# Mutating a minibinder against a bacterial multi-ubiquitin domain protein

The target is a bacterial multi-ubiquitin domain-containing protein, or possibly one domain of it.

Target sequence: MNESNPEAGAPQGGPHHHEFQIQIDRVHYTVAQERMTGSEIRRVPPTPIGPERDLFEVVPGHPDNKVDDNEVIEIRNGKRFFTAPGTINPGSVSIHLRTSAER

The binding site spans strands and adjoining loops. Target F56, F82, A84 and P85 offer a nonpolar surface, accompanied by acidic D25, D54 and D64 and basic R26, R53, K66 and R80. The binder is a helical protein of 93 residues.

Starting binder: SAAELLRYLGEKFPDPDEEAFNYYRKFKYMLKKGKKEEGFTQIRQNLISYGGFTPEQAKEFVDYMYEFYVLYGENMEDVDAEEEEFIAFLKSQ

Structure prediction before any mutation:
């Protein structure tokens, strides 16, 4: 029980172990990656953000950015995200099939 | 009224003010991308599918969002201030 607690000894946080404070829907989280994909960000809350919600990055001084699952986002302290109900784009995946059916 | 629709949204979401503002922010995102007609359609559908709104309620709510956007929101850059103003606007309608 007396061994060094890795938690307490985290002086070994190399470049890939920097901790950052972020927000998702105004809830604060600590993450240890300076670069995260949309899929990784979705898994940060205790209940992962499902495909029924879109994920957006708040970009100060610019319009919000819709974060795709494979898009890599640079993480820094104070990075903010929000979610909104997602829409299954009726033509996005099935446009090729739907164009033939619509006729 | 907008205040009544916001309360109705609270029947589906634990924080209706935050959820309403998130709907608005997605709408604003679409407006800024030049997707006005698609924005109206998608946000109304979101409100129907996830918010439990009737088509008429969804239309009314999105019309309030658009009104706020045109009057105040298009040029707002501070998201916390925009949320406060947006919710105050809805509750005044």
């Amino acid at each position: 029980m007396n061994e060094s607690n890795p938690e307490a000894g985290a002086p070994q946080g190399g470049p890939h172990h920097h901790e950052f404070q972020i927000q998702i829907d105004r809830v604060h989280y600590t993450v240890a990656q300076e670069r995260m994909t949309g899929s990784e960000i979705r898994r940060v809350p205790p209940t992962p953000i499902g495909p029924e919600r879109d994920l957006f990055e708040v970009v100060p001084g610019h319009p919000d950015n819709k974060v795709d699952d494979n898009e890599v986002i640079e993480i820094r302290n104070g990075k903010r995200f929000f979610t909104a109900p997602g829409t299954i784009n009726p033509g996005s995946v099935s446009i090729h099939l739907r164009t033939s059916a619509e006729r | 009224s907008a205040a009544e629709l916001l309360r109705y949204l609270g029947e589906k979401f634990p924080d209706p003010d935050e959820e309403a503002f998130n709907y608005y922010r997605k709408f604003k995102y679409m407006l800024k991308k030049g997707k006005k007609e698609e924005g109206f359609t998608q946000i109304r559908q979101n409100l129907i599918s996830y918010g439990g709104f009737t088509p008429e309620q969804a239309k009314e709510f999105v019309d309030y969002m658009y009104e706020f956007y045109v009057l105040y929101g298009e040029n707002m850059e501070d998201v916390d201030a925009e949320e406060e103003e947006f919710i105050a606007f809805l509750k005044s309608q």

Binder helix 2 supplies most of the interface, supported by helices 3 and 5. Every effect on binding described here, like every structure, is computed rather than measured. Mutations are always in the binder, and each mutant is compared with the template, the best design up to that point.

## K26Q/N46Q/D80E

K26Q/N46Q/D80E is expected to reduce affinity sharply. In the template, binder K26 on helix 2 forms a salt bridge with target D54, binder N46 on helix 3 hydrogen-bonds to the backbone of target G86, and binder D80 on helix 5 pairs with target R26 and R80. The mutant cannot be placed reliably on the target. Losing the lysine's charge or lengthening the other side chains could be responsible. The template stays.

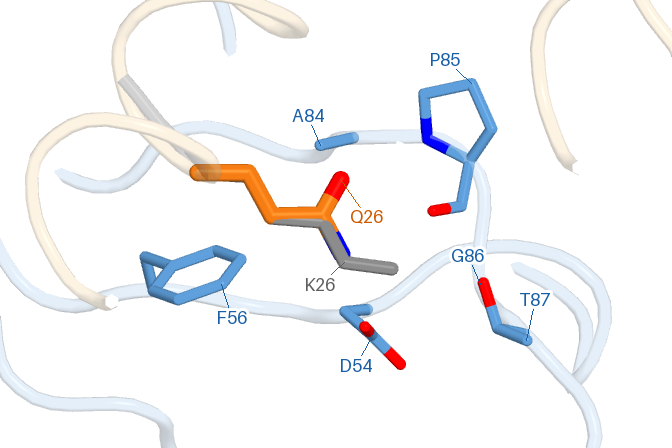
K26Q, laid onto the template's pose, with the old side chain gray, the new one orange and target residues including D54, F56 and P85 blue. Dashes in these pictures mark polar contacts in a single prediction; some don't hold up in repeat predictions, and the text doesn't count them.

## R25T

On its own, R25T is predicted to be very damaging. Binder R25 reaches from helix 2 to pair with target D64 and lie against target F82. Threonine is short, neutral and less suited to a helix, so it probably does neither job. No dependable binding pose emerges, and the mutation is dropped.

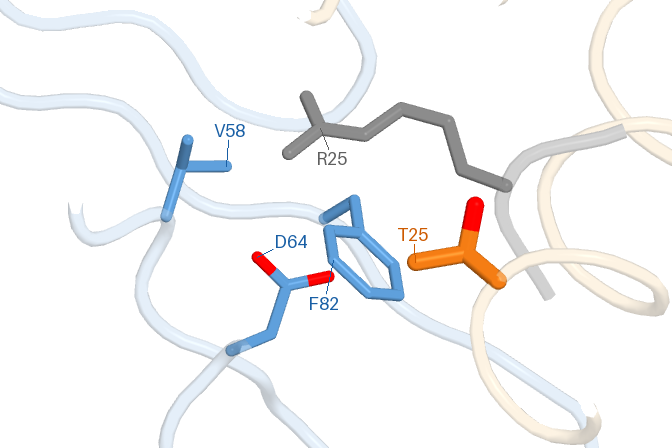
R25T beside target V58, D64 and F82.

## K26L

K26L is computed to be unfavorable and is not kept. Besides pairing with target D54, binder K26 rests against target F56 and A84 and hydrogen-bonds to the backbone of target P85. Leucine could imitate the lysine's hydrocarbon stem but not its charged tip. The mutant's pose is uncertain, though the outcome suggests that nonpolar contact alone is insufficient.

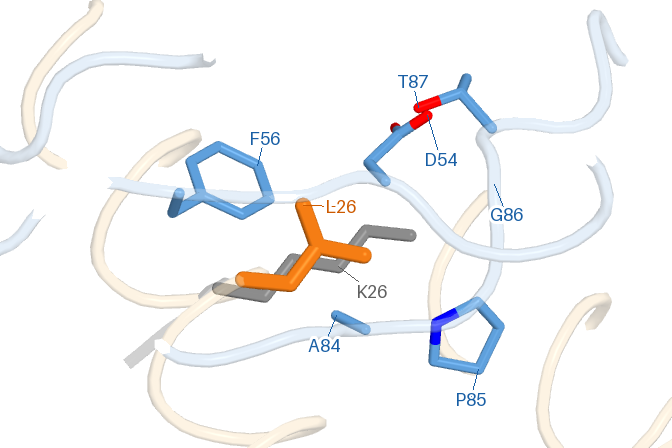
K26L among target D54, F56, A84 and P85.

## K26N

With K26N, affinity is expected to fall steeply, so lysine remains. Again the complex has no trustworthy arrangement. Asparagine lacks both the charge that suits target D54 and the long stem that covers target F56, which may be why it fares worse than leucine.

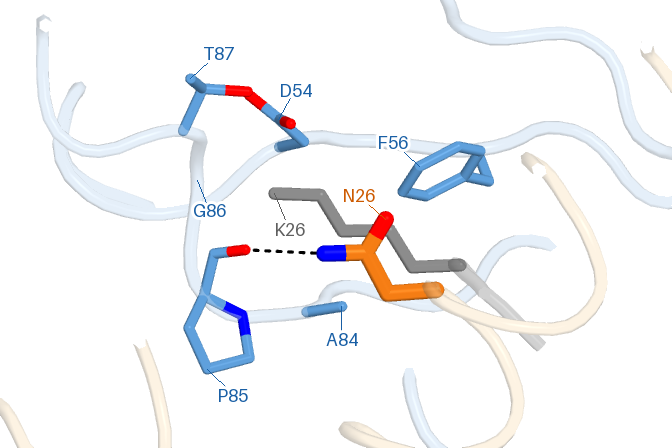
K26N with target D54, F56, A84 and P85.

## E19Q/R25E/D80A

The mutant E19Q/R25E/D80A is predicted to be severely damaging and is set aside. It neutralizes binder E19, the helix 2 partner of target R53, and binder D80, the partner of target R26 and R80. It also puts an acid where binder R25 meets target D64. Lost charge complementarity is a plausible cause, but there is no reliable pose and no way to apportion blame.

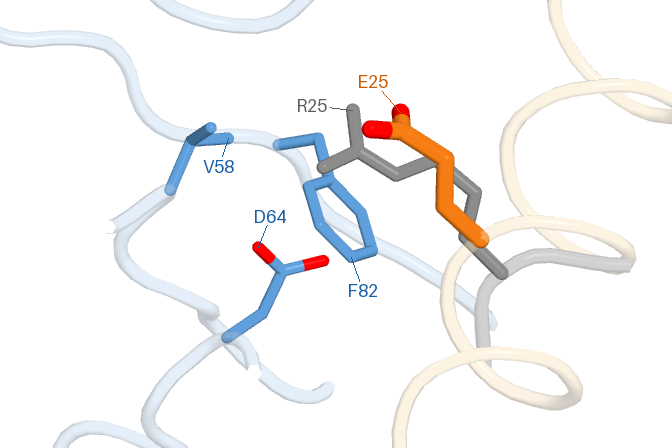
R25E near target V58, D64 and F82.

## N22M/Y23W/E83Q

Together, N22M/Y23W/E83Q are expected to reduce affinity. On helix 2, binder N22 hydrogen-bonds to target D25 and the backbone of target T83, while binder Y23 touches target P85. Binder E83 on helix 5 pairs with target R26. Methionine gives up the amide, tryptophan adds bulk and glutamine removes a charge. Any of these might matter, and the mutant's placement is unresolved. The template is unchanged.

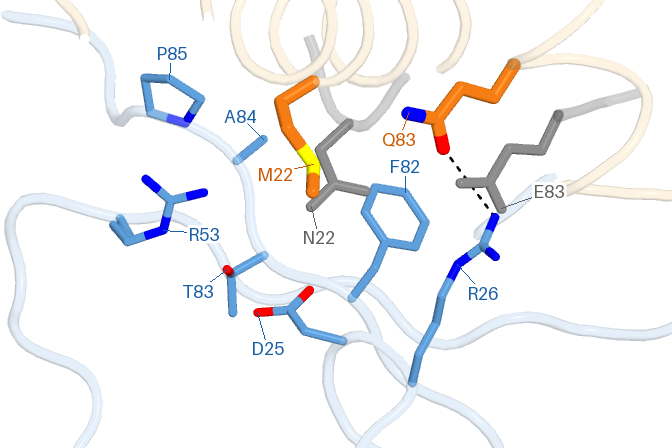
N22M and E83Q with target residues including D25, R26, F82 and T83.

## Y29E

Y29E is computed to be highly unfavorable and is discarded. The ring of binder Y29, on helix 2, lies against target F56, D64 and K66. Glutamate removes that broad surface and may repel target D64, although the lack of a credible pose leaves this an inference.

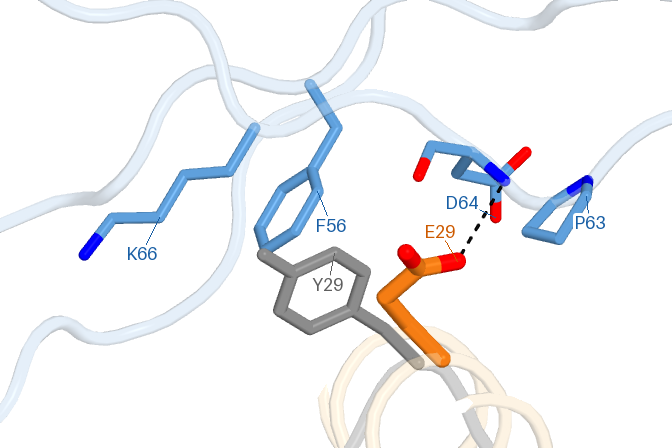
Y29E alongside target F56, P63, D64 and K66.

## Y23M

Y23M is expected to enhance affinity greatly, and this mutant becomes the template. Both tyrosine and methionine touch target P85 from helix 2, so the contacts do not explain the gain. A slimmer, flexible side chain may settle more easily against the proline ring.

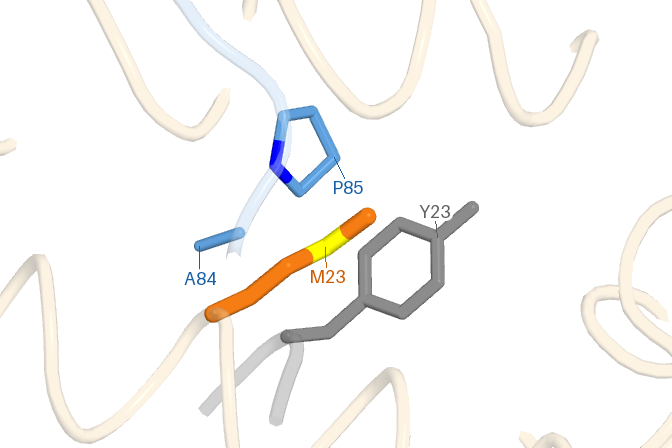
Y23M next to target A84 and P85.

## K12H

K12H is predicted to be tolerated, with no clear benefit, and is not carried forward. Neither side chain makes lasting contact with the target from this helix 1 position, which fits the neutral result.

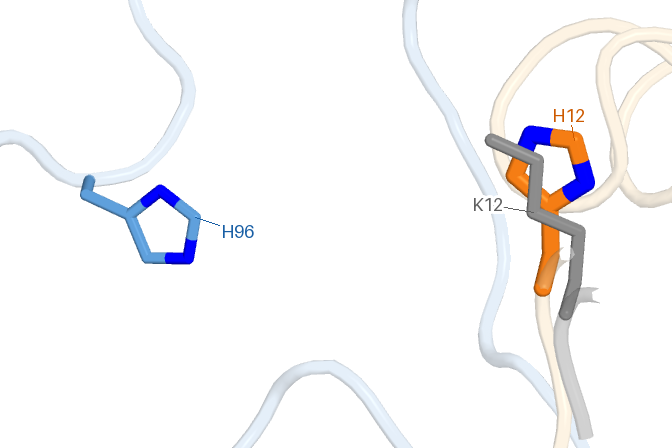
K12H shown with target H96.

## E18D/E83Y

The pair E18D/E83Y is predicted to be advantageous, and both mutations enter the template. Binder E18 on helix 2 sits close to the like-charged target D25, whereas the shorter D18 forms a salt bridge with target R26. Binder position 83 trades its own salt bridge to that arginine for packing by tyrosine, and binder V79 gains contact with target V58 and R80. Relieved repulsion and added packing could both contribute; their shares cannot be separated.

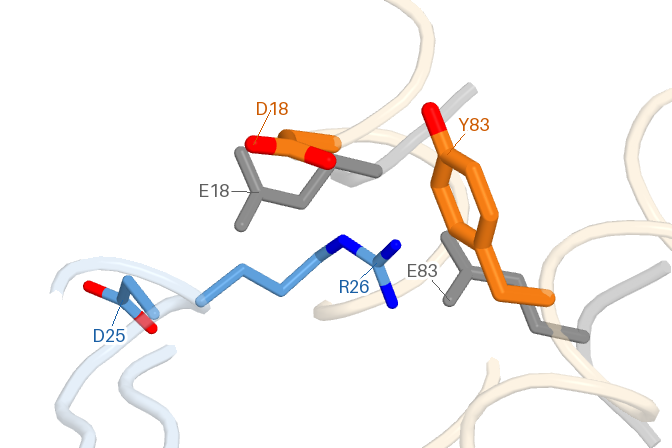
E18D and E83Y beside target D25 and R26.

## Y29D/E77N

Affinity is expected to drop with Y29D/E77N, so the template holds. Binder D29 only grazes target P63 and D64, losing the tyrosine's coverage of target F56. In a binder loop, N77 loses the glutamate's faint contact with target G61. Elsewhere, binder D18 leaves target R26 and approaches target D25, and binder V79 parts from target V58. Given Y29E, the missing ring is the likelier cause.

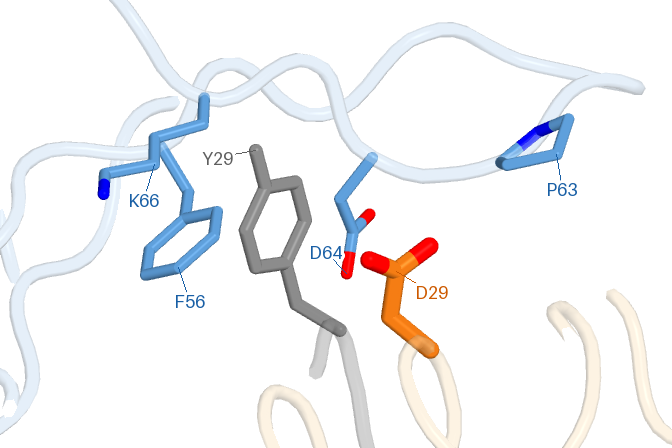
Y29D with target F56, P63, D64 and K66.

## E19A/V79D

E19A/V79D is computed to be strongly unfavorable and is not adopted. Binder A19 loses the salt bridge to target R53. On helix 5, binder D79 gains one to target R80 but gives up the valine's packing against target V58 and R80. The new ion pair apparently cannot repay these losses, perhaps because a charge is costly to strip of water.

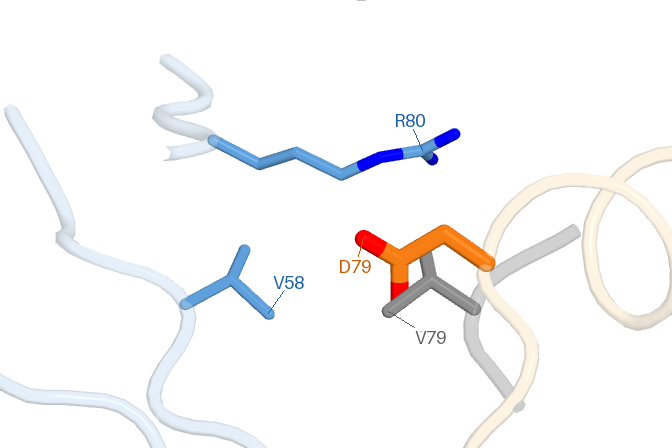
V79D near target V58 and R80.

## D18L/K32Q/E77D

The combination D18L/K32Q/E77D is expected to enhance affinity and becomes the template. Binder L18 replaces a salt bridge with packing against target D25 and R26. Binder Q32 on helix 2 meets target P63, where lysine has no steady contact, and binder D77 hydrogen-bonds to the backbone of target G61. Binder N22 loses its packing against target T83. The added contacts seem to outweigh the losses, though no single mutation can take the credit.

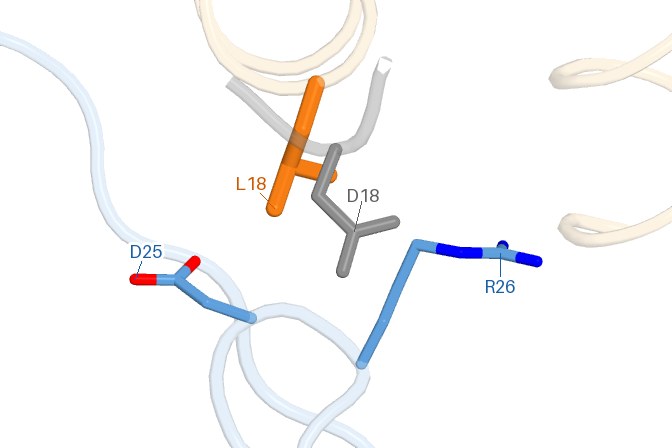
D18L alongside target D25 and R26.

## E19D/N22R/Q42L

E19D/N22R/Q42L is predicted to be very damaging, leaving the template as it is. Binder D19 keeps its charge but seems too short to reach target R53. Binder R22 pairs with target D25 and hydrogen-bonds to target T83, yet loses the asparagine's backbone bond and brings positive charge near target R53. On helix 3, binder L42 forfeits a hydrogen bond to target T87 and merely brushes target G86 and I88. Each change could contribute.

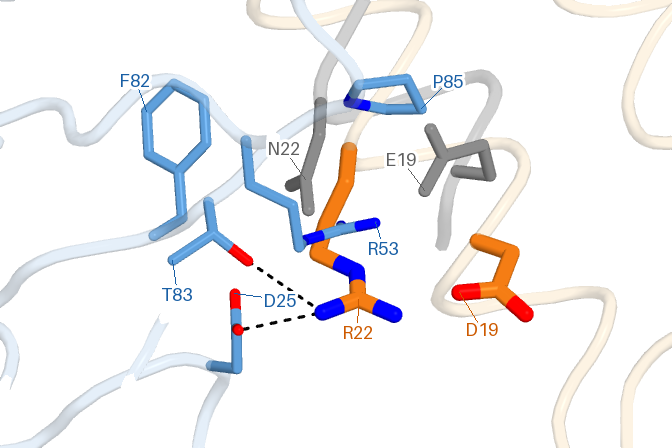
N22R and E19D with target residues including D25, R53 and T83.

## G39A/Q42E

G39A/Q42E is computed to be about neutral and is not retained. Binder position 39 on helix 3 has no persistent target contact either way. Binder E42 preserves the hydrogen bond to target T87, and its proximity to the acidic target D54 brings no evident net penalty.

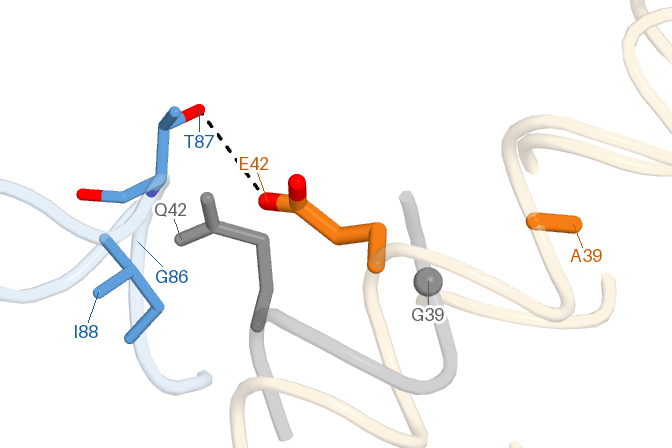
Q42E and G39A with target G86, T87 and I88.

## G10A/G39A

Affinity is expected to stay much the same with G10A/G39A, and the glycines remain. Alanine generally favors helices more than glycine does, but these positions on binder helices 1 and 3 do not engage the target before or after.

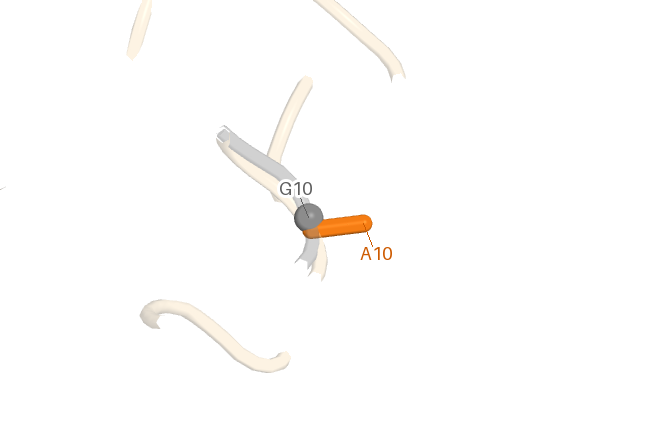
G10A, with the old binder laid onto the new pose and no target residue near enough to draw.

## V79L

V79L is predicted to be tolerated without advantage, so valine stays. Binder L79 still lies against target R80 but no longer against target V58. The position seems to allow some variation in nonpolar shape.

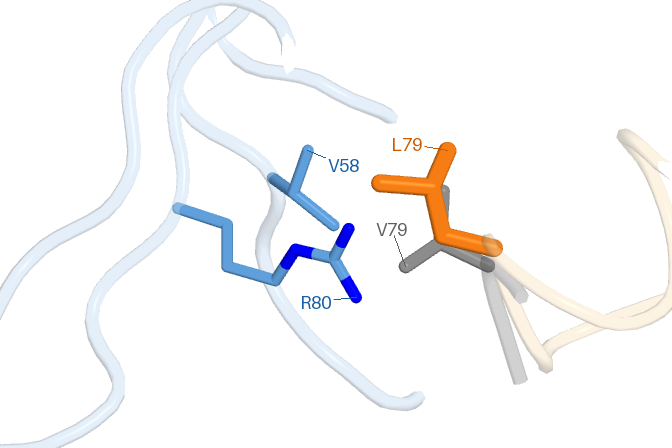
V79L beside target V58 and R80.

## S49V/M76A

The computed effect of S49V/M76A is negligible, and neither mutation is kept. Binder S49 on helix 3 scarcely reaches target I88, whereas valine nestles against target I88 and V93. Binder loop position 76 makes no regular contact in either form, but its neighbor D77 loses the bond to target G61. Gain and loss may cancel, or both may be minor.

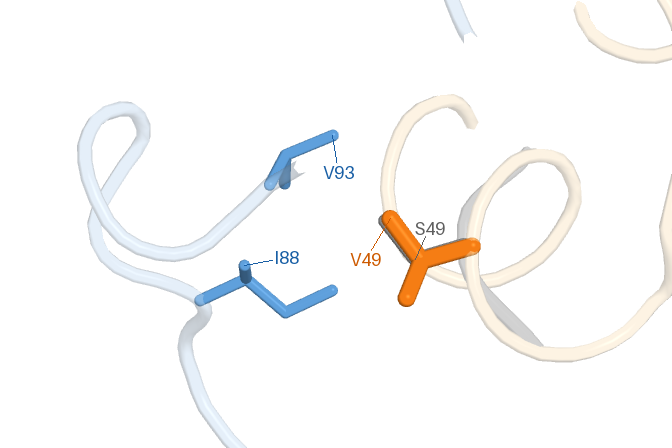
S49V near target I88 and V93.

## R25W/D77A

R25W/D77A is expected to reduce affinity greatly and is rejected. Binder W25 still touches target F82 and hydrogen-bonds to target D64, but the salt bridge is gone. Binder A77 loses the bond to target G61, and binder N22 shifts its packing from target F82 to T83. Alongside R25T, this suggests that the arginine's charge matters, though D77A may share the blame.

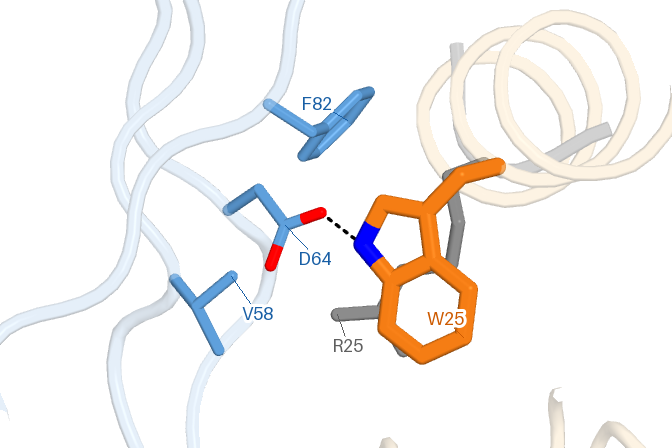
R25W with target V58, D64 and F82.

## The design carrying E18L/Y23M/K32Q/E77D/E83Y

The best design of the series differs from the start by E18L/Y23M/K32Q/E77D/E83Y. It is computed to be far more favorable, and its interface is predicted with confidence.

Final binder: SAAELLRYLGEKFPDPDLEAFNMYRKFKYMLQKGKKEEGFTQIRQNLISYGGFTPEQAKEFVDYMYEFYVLYGENMDDVDAEYEEFIAFLKSQ

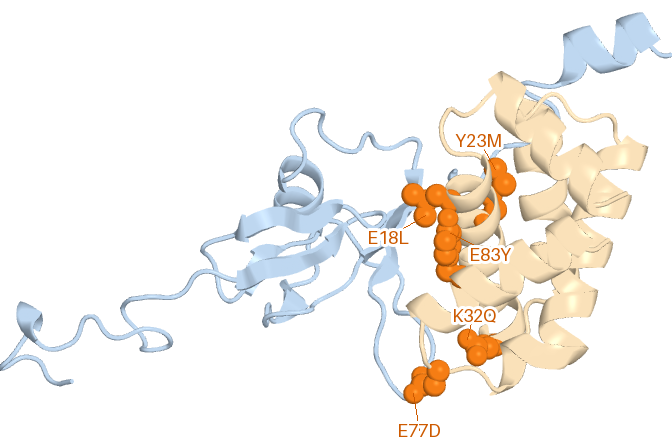
The whole complex, with the target pale blue, the binder pale orange and side chains that differ from the start as orange spheres.

## What this target wants from a binder

The predictions favor a helix 2 that covers the target's nonpolar surface while matching nearby charges. Single mutations make the clearest case for binder R25 and K26, long basic side chains that pack and also pair with target D64 and D54, for aromatic Y29 against target F56, and for methionine over tyrosine at position 23 against target P85.

Combined mutations give less direct support for keeping binder E19 opposite target R53, the small amides N22 and N46 at the target's backbone, and D80 by target R26 and R80. They also favor packing from binder L18, Q32 and Y83, a backbone hydrogen bond from binder D77, and a nonpolar side chain at binder position 79.

The predictions argue against removing the positive charges at binder positions 25 and 26 or placing an acid at 29. More tentatively, they disfavor shortening binder E19, enlarging N22 or putting an acid at 79. The changes tried away from the interface offer no clear predicted gain.